Scientist: The target is a B12-binding domain protein from Heliomicrobium modesticaldum.
Target sequence: MNRINVAQEHYCSAATQMIMAQLYPFVFSGPSKNRRLVATSVSGELHEIGIRMVADFLEMDGWDTYYLGASTPAANVVQALRDNNAQVLALSATMTFHVRNVEDMIRVVRAAKDVGNVKIMVGGYPFNIEKDLWRQVGADAYAADALAAVDTANRLVTGE
Starting binder: SEEIALKRAILAALYGAEDGMSREEVIDEALYYAGSKDPKVREKVRELVEAIIDLYNELERELQ

This is the structural model for those sequences.
């Protein structure tokens, strides 16, 4: 019996998938906030655990989260934001040389008129070690870990 | 709340196990993400996380 939903497809391990299939109703049982987030990594690595945990923590907090695979082209990110009526885009980068890709992604998203109002939150090692880098790439906020990401995403949509 | 702490600990423990962290590293990560300073909640987190690690390892062996 395969009852794993689309969100659980980003778990790599079969053991993790089996455990989550049983625990999913308990872990993700909270009331919906009617808030939507798209999450992706500009790194080339498949199965980025950090951004996956951000998506799951937000899902637990009542968000609908849409995790895109690593290295998703900017046009596809724009389409995902549009298709899901997303309020927040979460972008992560692993290495400092990926920061330019984050900046380029943000530029493309901002230029797309119908989704330009989306709030953009960034995270990952380069943003943890260089103060204000998140401002330089044009993000609306920075989150140091999955706990901070939940707080930050909620503040971005409430205007606080 | 205690419920939110336990749920976060579950997720952190599973991600840590999948990442190949040692037993103590998984417990430490789960306690961090649980976010509680209450010793009673922290003890419940540890007990829950240890059960999850044991289950994960059992399933890994069976799935080989």
């Amino acid at each position: 019996m395969n009852r794993i939903n689309v969100a659980q497809e980003h778990y790599c391990s079969a053991a993790t998938q089996m455990i989550m299939a049983q625990l999913y109703p308990f872990v993700f049982s909270g009331p919906s906030k009617n808030r939507r987030l798209v999450a992706t990594s500009v790194s080339g690595e498949l199965h980025e655990i950090g951004i996956r945990m951000v998506a799951d923590f937000l899902e637990m907090d009542g968000w609908d989260t849409y995790y895109l695979g690593a290295s998703t082209p900017a046009a596809n990110v724009v389409q995902a934001l549009r298709d899901n009526n997303a309020q927040v885009l979460a972008l992560s980068a692993t290495m400092t040389f990926h920061v330019r890709n984050v900046e380029d992604m943000i530029r493309v998203v901002r230029a797309a008129k119908d989704v330009g109002n989306v709030k953009i939150m960034v995270g990952g090692y380069p943003f943890n070690i260089e103060k204000d880098l998140w401002r330089q790439v044009g993000a609306d906020a920075y989150a140091a870990d999955a706990l901070a990401a939940v707080d930050t995403a909620n503040r971005l949509v409430t205007g606080e | 709340s205690e419920e939110i702490a336990l749920k976060r600990a579950i997720l952190a423990a599973l991600y840590g196990a999948e990442d190949g962290m040692s037993r103590e590293e998984v417990i430490d990560e789960a306690l961090y993400y649980a976010g509680s300073k209450d010793p009673k909640v922290r003890e419940k987190v540890r007990e829950l996380v240890e059960a999850i690690i044991d289950l994960y390892n059992e399933l890994e062996r069976e799935l080989q």
Where is the site?

Colleague: It is mostly helical, spanning target C12 to S29, I49 to M60, and D145 to L147. The binder meets it with three helices. All structures and binding effects here come from models, and none is an experimental finding.

Scientist: The first candidate is L11N+Y15L+Y33D+E60D. Binder L11 and Y15 lie against target F57 and M53 respectively, Y33 touches both, and E60 hydrogen-bonds to target S13. Does it undermine the predicted binding?

Colleague: Yes, severely, so the start remains the working design. No reliable pose emerges. Polar replacements on a hydrophobic surface are a plausible cause.

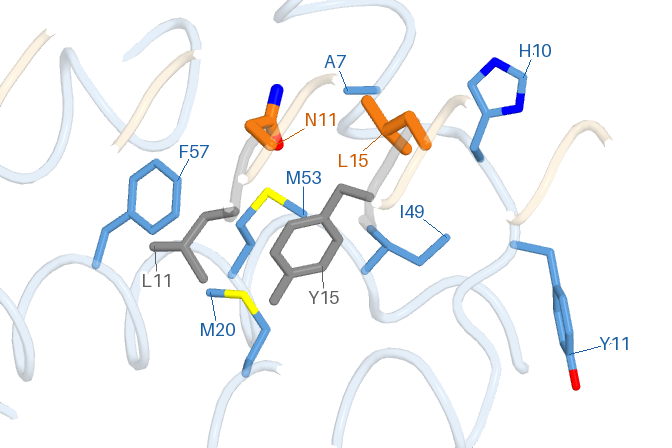
L11N and Y15L near target M20, M53 and F57, with old side chains gray, new ones orange and target residues blue. These views use one predicted model apiece and draw its polar contacts as dashes; the discussion ignores those that don't recur across predictions.

Scientist: In E18L+E29Q+Y33L+L55E, binder E18 starts with a salt bridge to target R52, E29 has no steady partner, Y33 reaches target L147, and L55 touches target I19. What is the expected affinity change?

Colleague: An increase, making this the working design. L18 rests on target T16, L33 keeps target M53, F57 and D145, and E55 still touches I19. The salt bridge seems dispensable, though no single mutation can take credit.

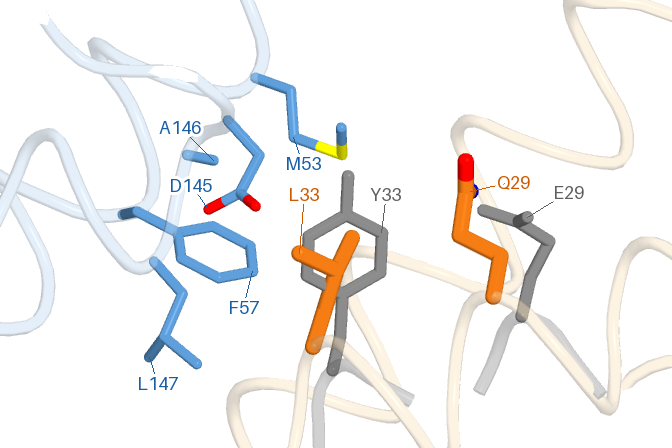
Y33L and E29Q beside target M53, F57 and D145.

Scientist: E3D+L18P+D19E+Y32L alters binder contacts with target F26, T16, I49 and D145, respectively. Where does it land against the working design?

Colleague: Below it in predicted binding. D3 leaves target F26, L32 loses the hydrogen bond to D145, and P18 only grazes T16. Proline may also distort the first helix.

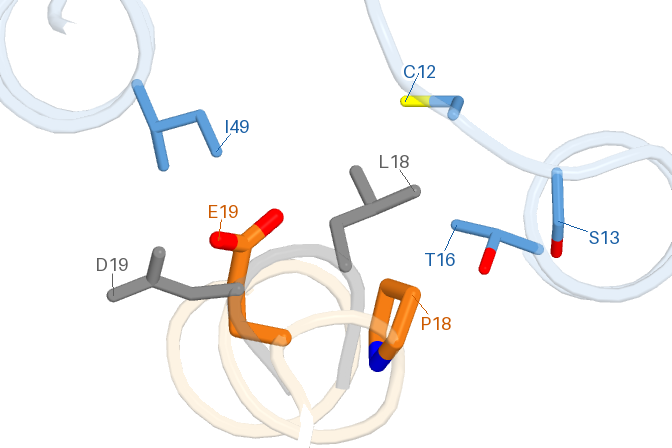
L18P and D19E near target T16 and I49.

Scientist: Take I10M+L33M+Y56H. Binder I10 sits on target L23, F26 and V27, L33 on M53 and F57, and Y56 on A15 and I19. Does this erode the modelled binding?

Colleague: Yes, badly. H56 gains a hydrogen bond to target T16, but M10 loses V27, M33 loses M53, and binder K7 loses its hydrogen bonds. The flexible methionines may fit less snugly.

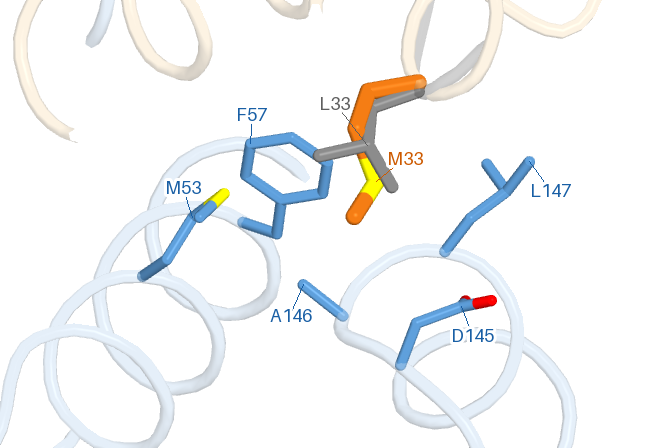
L33M beside target M53, F57 and D145.

Scientist: Binder E60 touches target A15. What affinity change is expected for E60N?

Colleague: None to speak of, so E60 stays. N60 merely brushes target Y11, C12 and A15, suggesting that the charge matters little here.

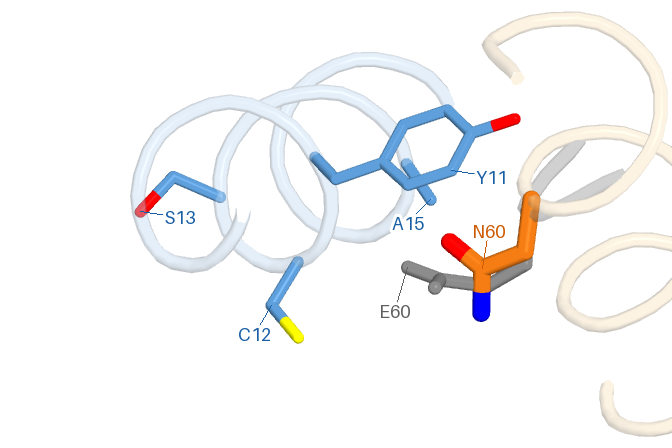
E60N near target Y11, C12 and A15.

Scientist: Consider K7R+L18I+Y32L+E60Q. Binder K7 hydrogen-bonds to target S29 and the F26 backbone, while the others contact target T16, D145 and A15. Where does it land?

Colleague: On par in the predictions, and it isn't adopted. R7 preserves lysine's bonds, and I18 reaches target V6, C12 and I49 as well. L32 again loses the D145 bond, so that bond appears nonessential.

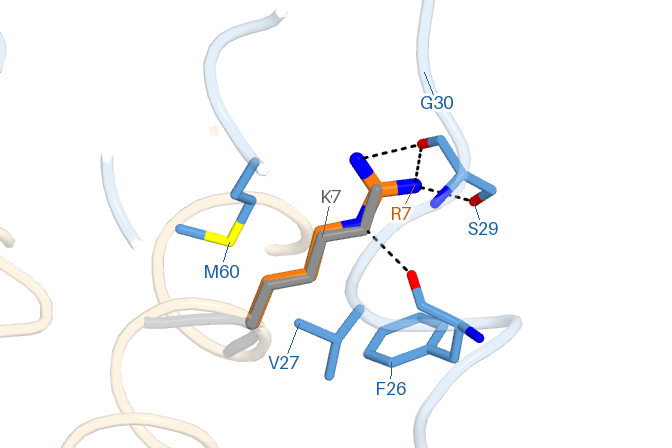
K7R beside target F26, V27, S29 and M60.

Scientist: In I4T+Y32H+Y56H, binder I4 has no steady contact, Y32 bonds to target D145, and Y56 lies on target A15 and I19. Does it undermine the working design?

Colleague: No, it builds on the predicted binding and takes over. T4 grazes target M60, H32 keeps the D145 bond, and H56 bonds to T16. That bond may help, but it also appeared with the methionines, so it guarantees nothing.

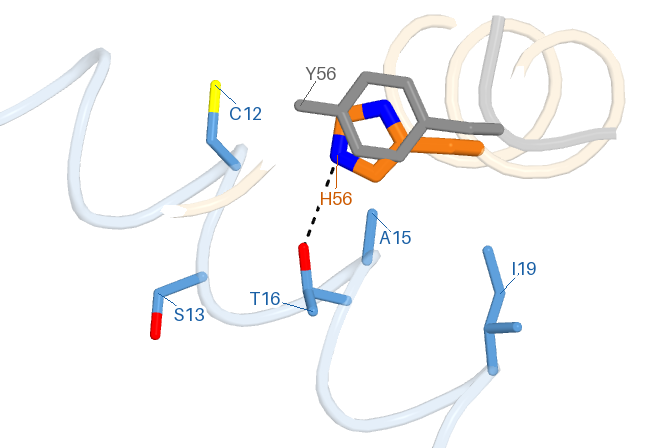
Y56H beside target A15, T16 and I19.

Scientist: Now I10T+Y15R+E60D. Binder I10 covers the target's F26 patch, Y15 lies against target R52 and bonds to D56, and E60 skims target A15. How is affinity expected to change?

Colleague: It falls steeply, with no dependable pose. Arginine may be repelled by target R52, and threonine offers less hydrophobic surface than isoleucine.

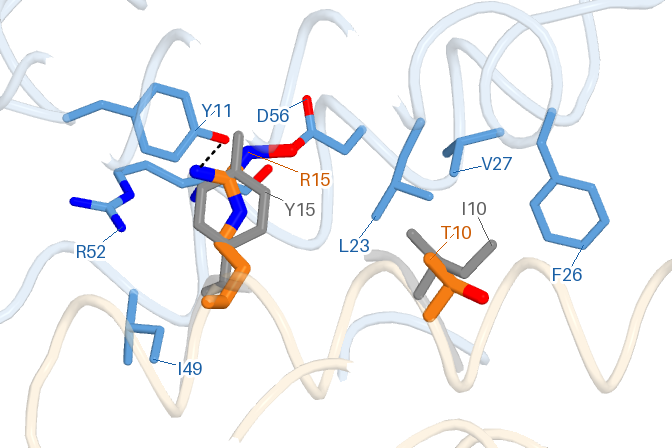
Y15R and I10T near target F26, V27, R52 and D56.

Scientist: Binder A17, in the first helix, makes no steady target contact. Where does A17L land?

Colleague: Above the working design in predicted binding, and it is carried forward. L17 has no steady partner either, so the contacts don't explain the gain.

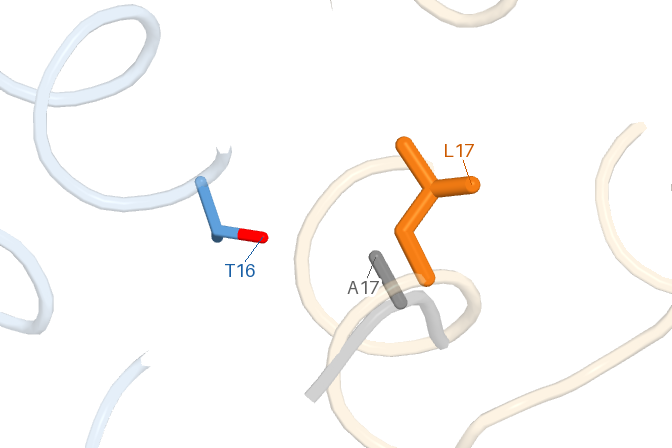
A17L near target T16.

Scientist: L18E+D19E+L33I changes binder residues touching target C12, I49 and the M53 patch, respectively. Does it weaken the modelled binding?

Colleague: Yes, greatly, although E18 forms hydrogen bonds around target C12, S13 and T16. I33 keeps only target F57, and binder H32 loses its D145 bond. Isoleucine's branch near the backbone may suit this spot poorly.

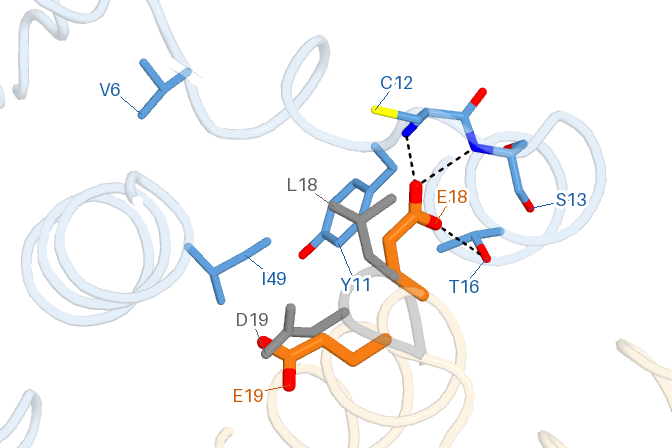
L18E and D19E near target C12, S13, T16 and I49.

Scientist: What about K7E+L14Q+E55I+L63H? Binder K7 holds the target's F26 region, L14 covers target T16, I19 and M20, E55 touches I19, and L63 touches target A14. What is expected for affinity?

Colleague: A large decrease. E7 retains only target M60, and Q14 only I19, while I55 and H63 keep their partners. Glutamate cannot donate lysine's hydrogen bonds, which probably contributes.

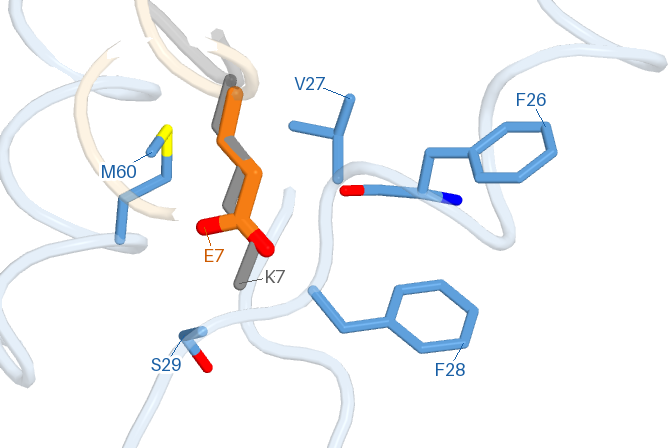
K7E beside target F26, S29 and M60.

Scientist: L14A+H56F+L63I changes binder L14 and L63 again, plus H56, which sits on target A15 and T16. Where does it land?

Colleague: Lower, by prediction. A14 keeps only target M20, F56 trades target T16 for I19, and I63 loses contact. Alanine likely leaves a gap that leucine fills.

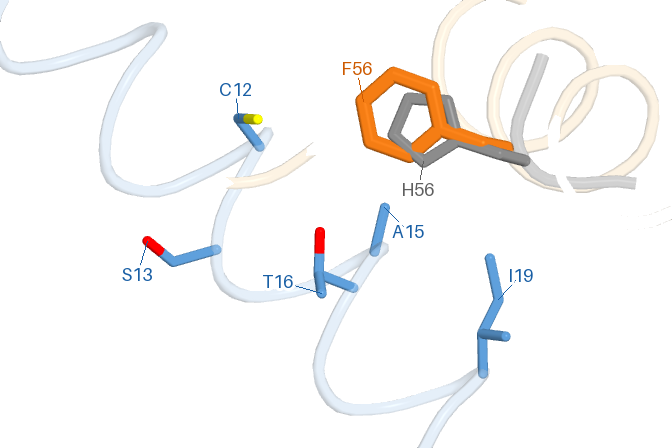
H56F beside target A15, T16 and I19.

Scientist: R8Y+L18E+L33Y+E55L restores the starting residues that faced target C12, M53 and I19, and replaces binder R8, which lies on target F57, M60 and L147. Does it undercut the predicted binding?

Colleague: Yes. Y8 keeps arginine's partners, E18 regains its salt bridge to target R52, and Y33 regains L147, though binder H32 loses its D145 bond. Recovering those contacts is evidently not enough, and the cause is unclear.

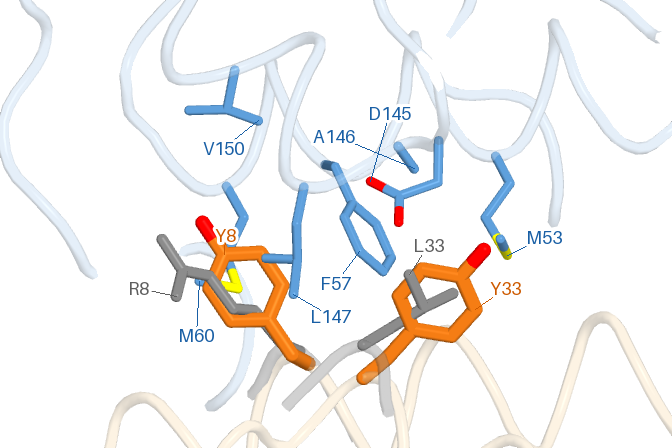
L33Y and R8Y beside target M53, F57, M60 and L147.

Scientist: In Y15H+Q29E+H56Y, binder Y15 packs against and bonds to target D56, Q29 skims target M53, and H56 touches target A15 and T16. What is the expected affinity change?

Colleague: A decrease. H15 keeps the hydrogen bond but packs less against target D56, E29 loses contact, and Y56 keeps histidine's partners. The smaller ring at binder position 15 may fill the site less well.

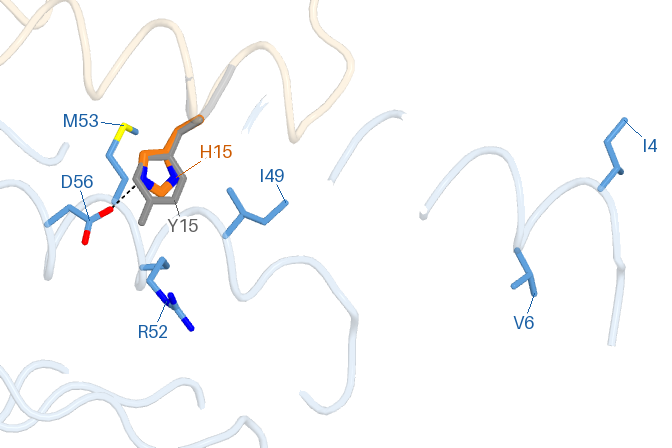
Y15H beside target I49, R52, M53 and D56.

Scientist: Binder L14 rests on target T16, I19 and M20. Where does L14I land?

Colleague: Level in predicted binding, so leucine stays. I14 keeps those contacts and adds target Y11. Hydrophobic bulk seems to matter more here than exact shape.

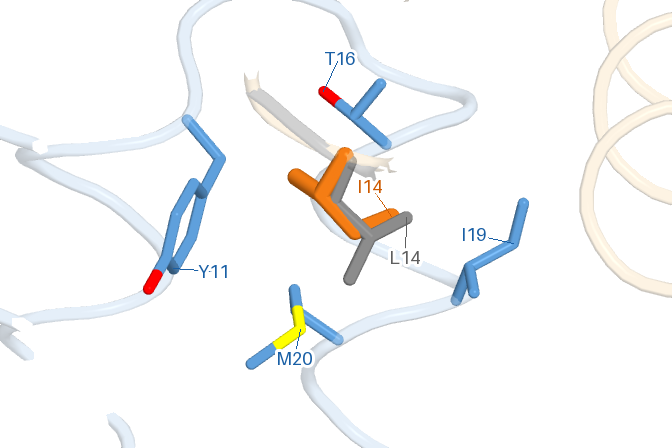
L14I beside target Y11, T16, I19 and M20.

Scientist: Besides its hydrogen bonds, binder K7 lies along target F26, V27 and M60. Does K7I compromise the modelled binding?

Colleague: Yes. I7 holds only target M60, and binder E3 and I10 both lose F26. Since arginine keeps these interactions and glutamate doesn't, a long hydrogen-bond donor probably secures this end.

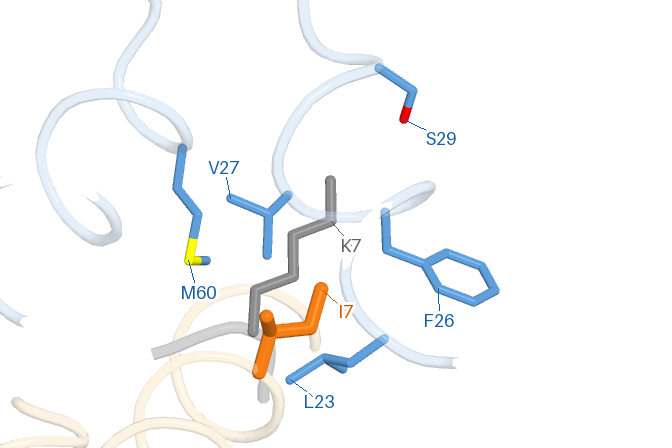
K7I beside target F26, V27, S29 and M60.

Scientist: In G16S+D19A+E62I+Q64N, only binder D19 has a steady partner beforehand, target I49. What affinity change is expected?

Colleague: Essentially none, and it isn't kept. A19 still touches target I49, N64 brushes target Y11, and S16 and I62 make no steady contact. These positions look peripheral.

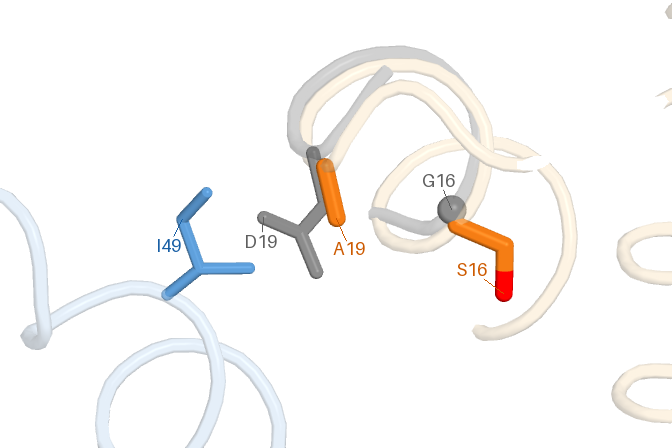
D19A and G16S near target I49.

Scientist: Binder E60 only skims target A15. Where does E60L land?

Colleague: About even in the predictions, so glutamate remains. L60 settles against target Y11 and C12, but as with asparagine, new neighbours at this edge seem to add little.

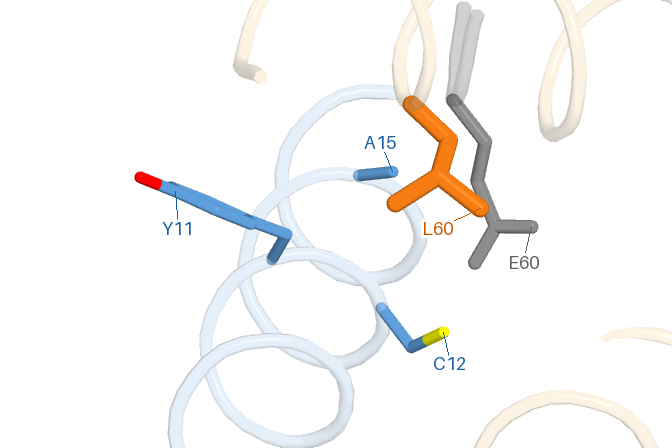
E60L near target Y11, C12 and A15.

Scientist: In I10W+A12F+H32V, binder I10 fits against target L23, F26 and V27, A12 grazes target M53 and F57, and H32 bonds to target D145. Does it undermine the predicted binding?

Colleague: Yes, heavily, and no trustworthy pose remains. The large rings may crowd the interface, though their effects can't be separated from valine's.

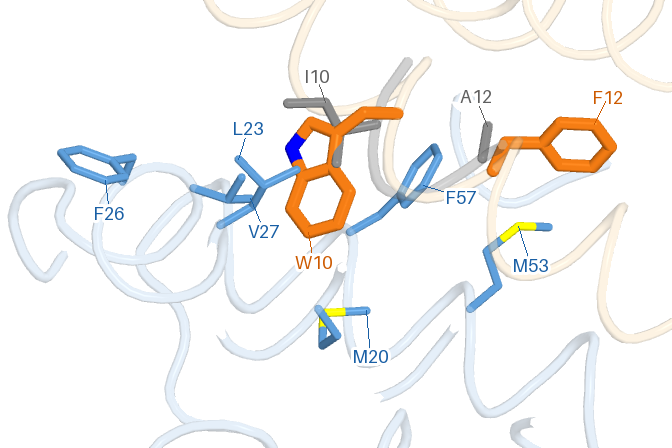
I10W and A12F near target L23, F26, M53 and F57.

Scientist: Which design is best overall?

Colleague: The one carrying I4T+A17L+E18L+E29Q+Y32H+Y33L+L55E+Y56H. Its predicted binding is far better than the start's, with a confidently modelled interface.
Final binder: SEETALKRAILAALYGLLDGMSREEVIDQALHLAGSKDPKVREKVRELVEAIIDEHNELERELQ

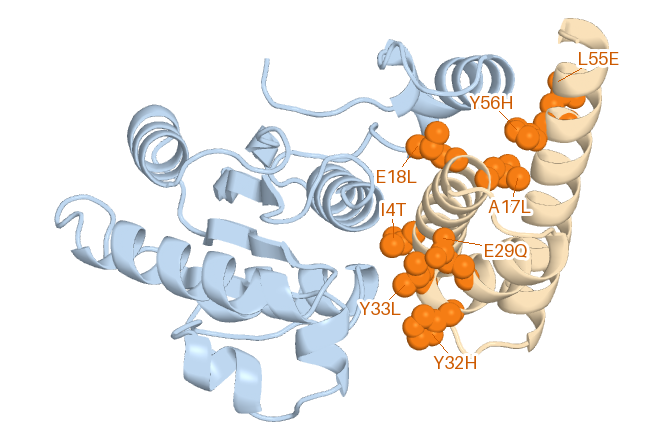
The final complex, with the target pale blue, the binder pale orange and side chains that differ from the start as orange spheres.

Scientist: So what does this target want?

Colleague: The predictions favor a first helix with lysine or arginine at binder position 7, bonding to target S29 and the F26 backbone. They favor aliphatic side chains at binder 10, 11 and 14, covering target I19, M20, L23, F26, V27 and F57, and tyrosine at binder 15 against target M53 and D56. On the other helices, the best design puts L33 on target M53 and F57, H32 by D145, and H56 by A15 and T16. Leucine at binder 17 helps for unexplained reasons, while binder 60 tolerates several substitutions.

They disfavor losing the donor at binder 7, shrinking or adding polarity to the hydrophobic centre, bulky rings at binder 10 and 12, and proline in the first helix. Apart from the result at position 7, those warnings rest on combined mutations and are less certain.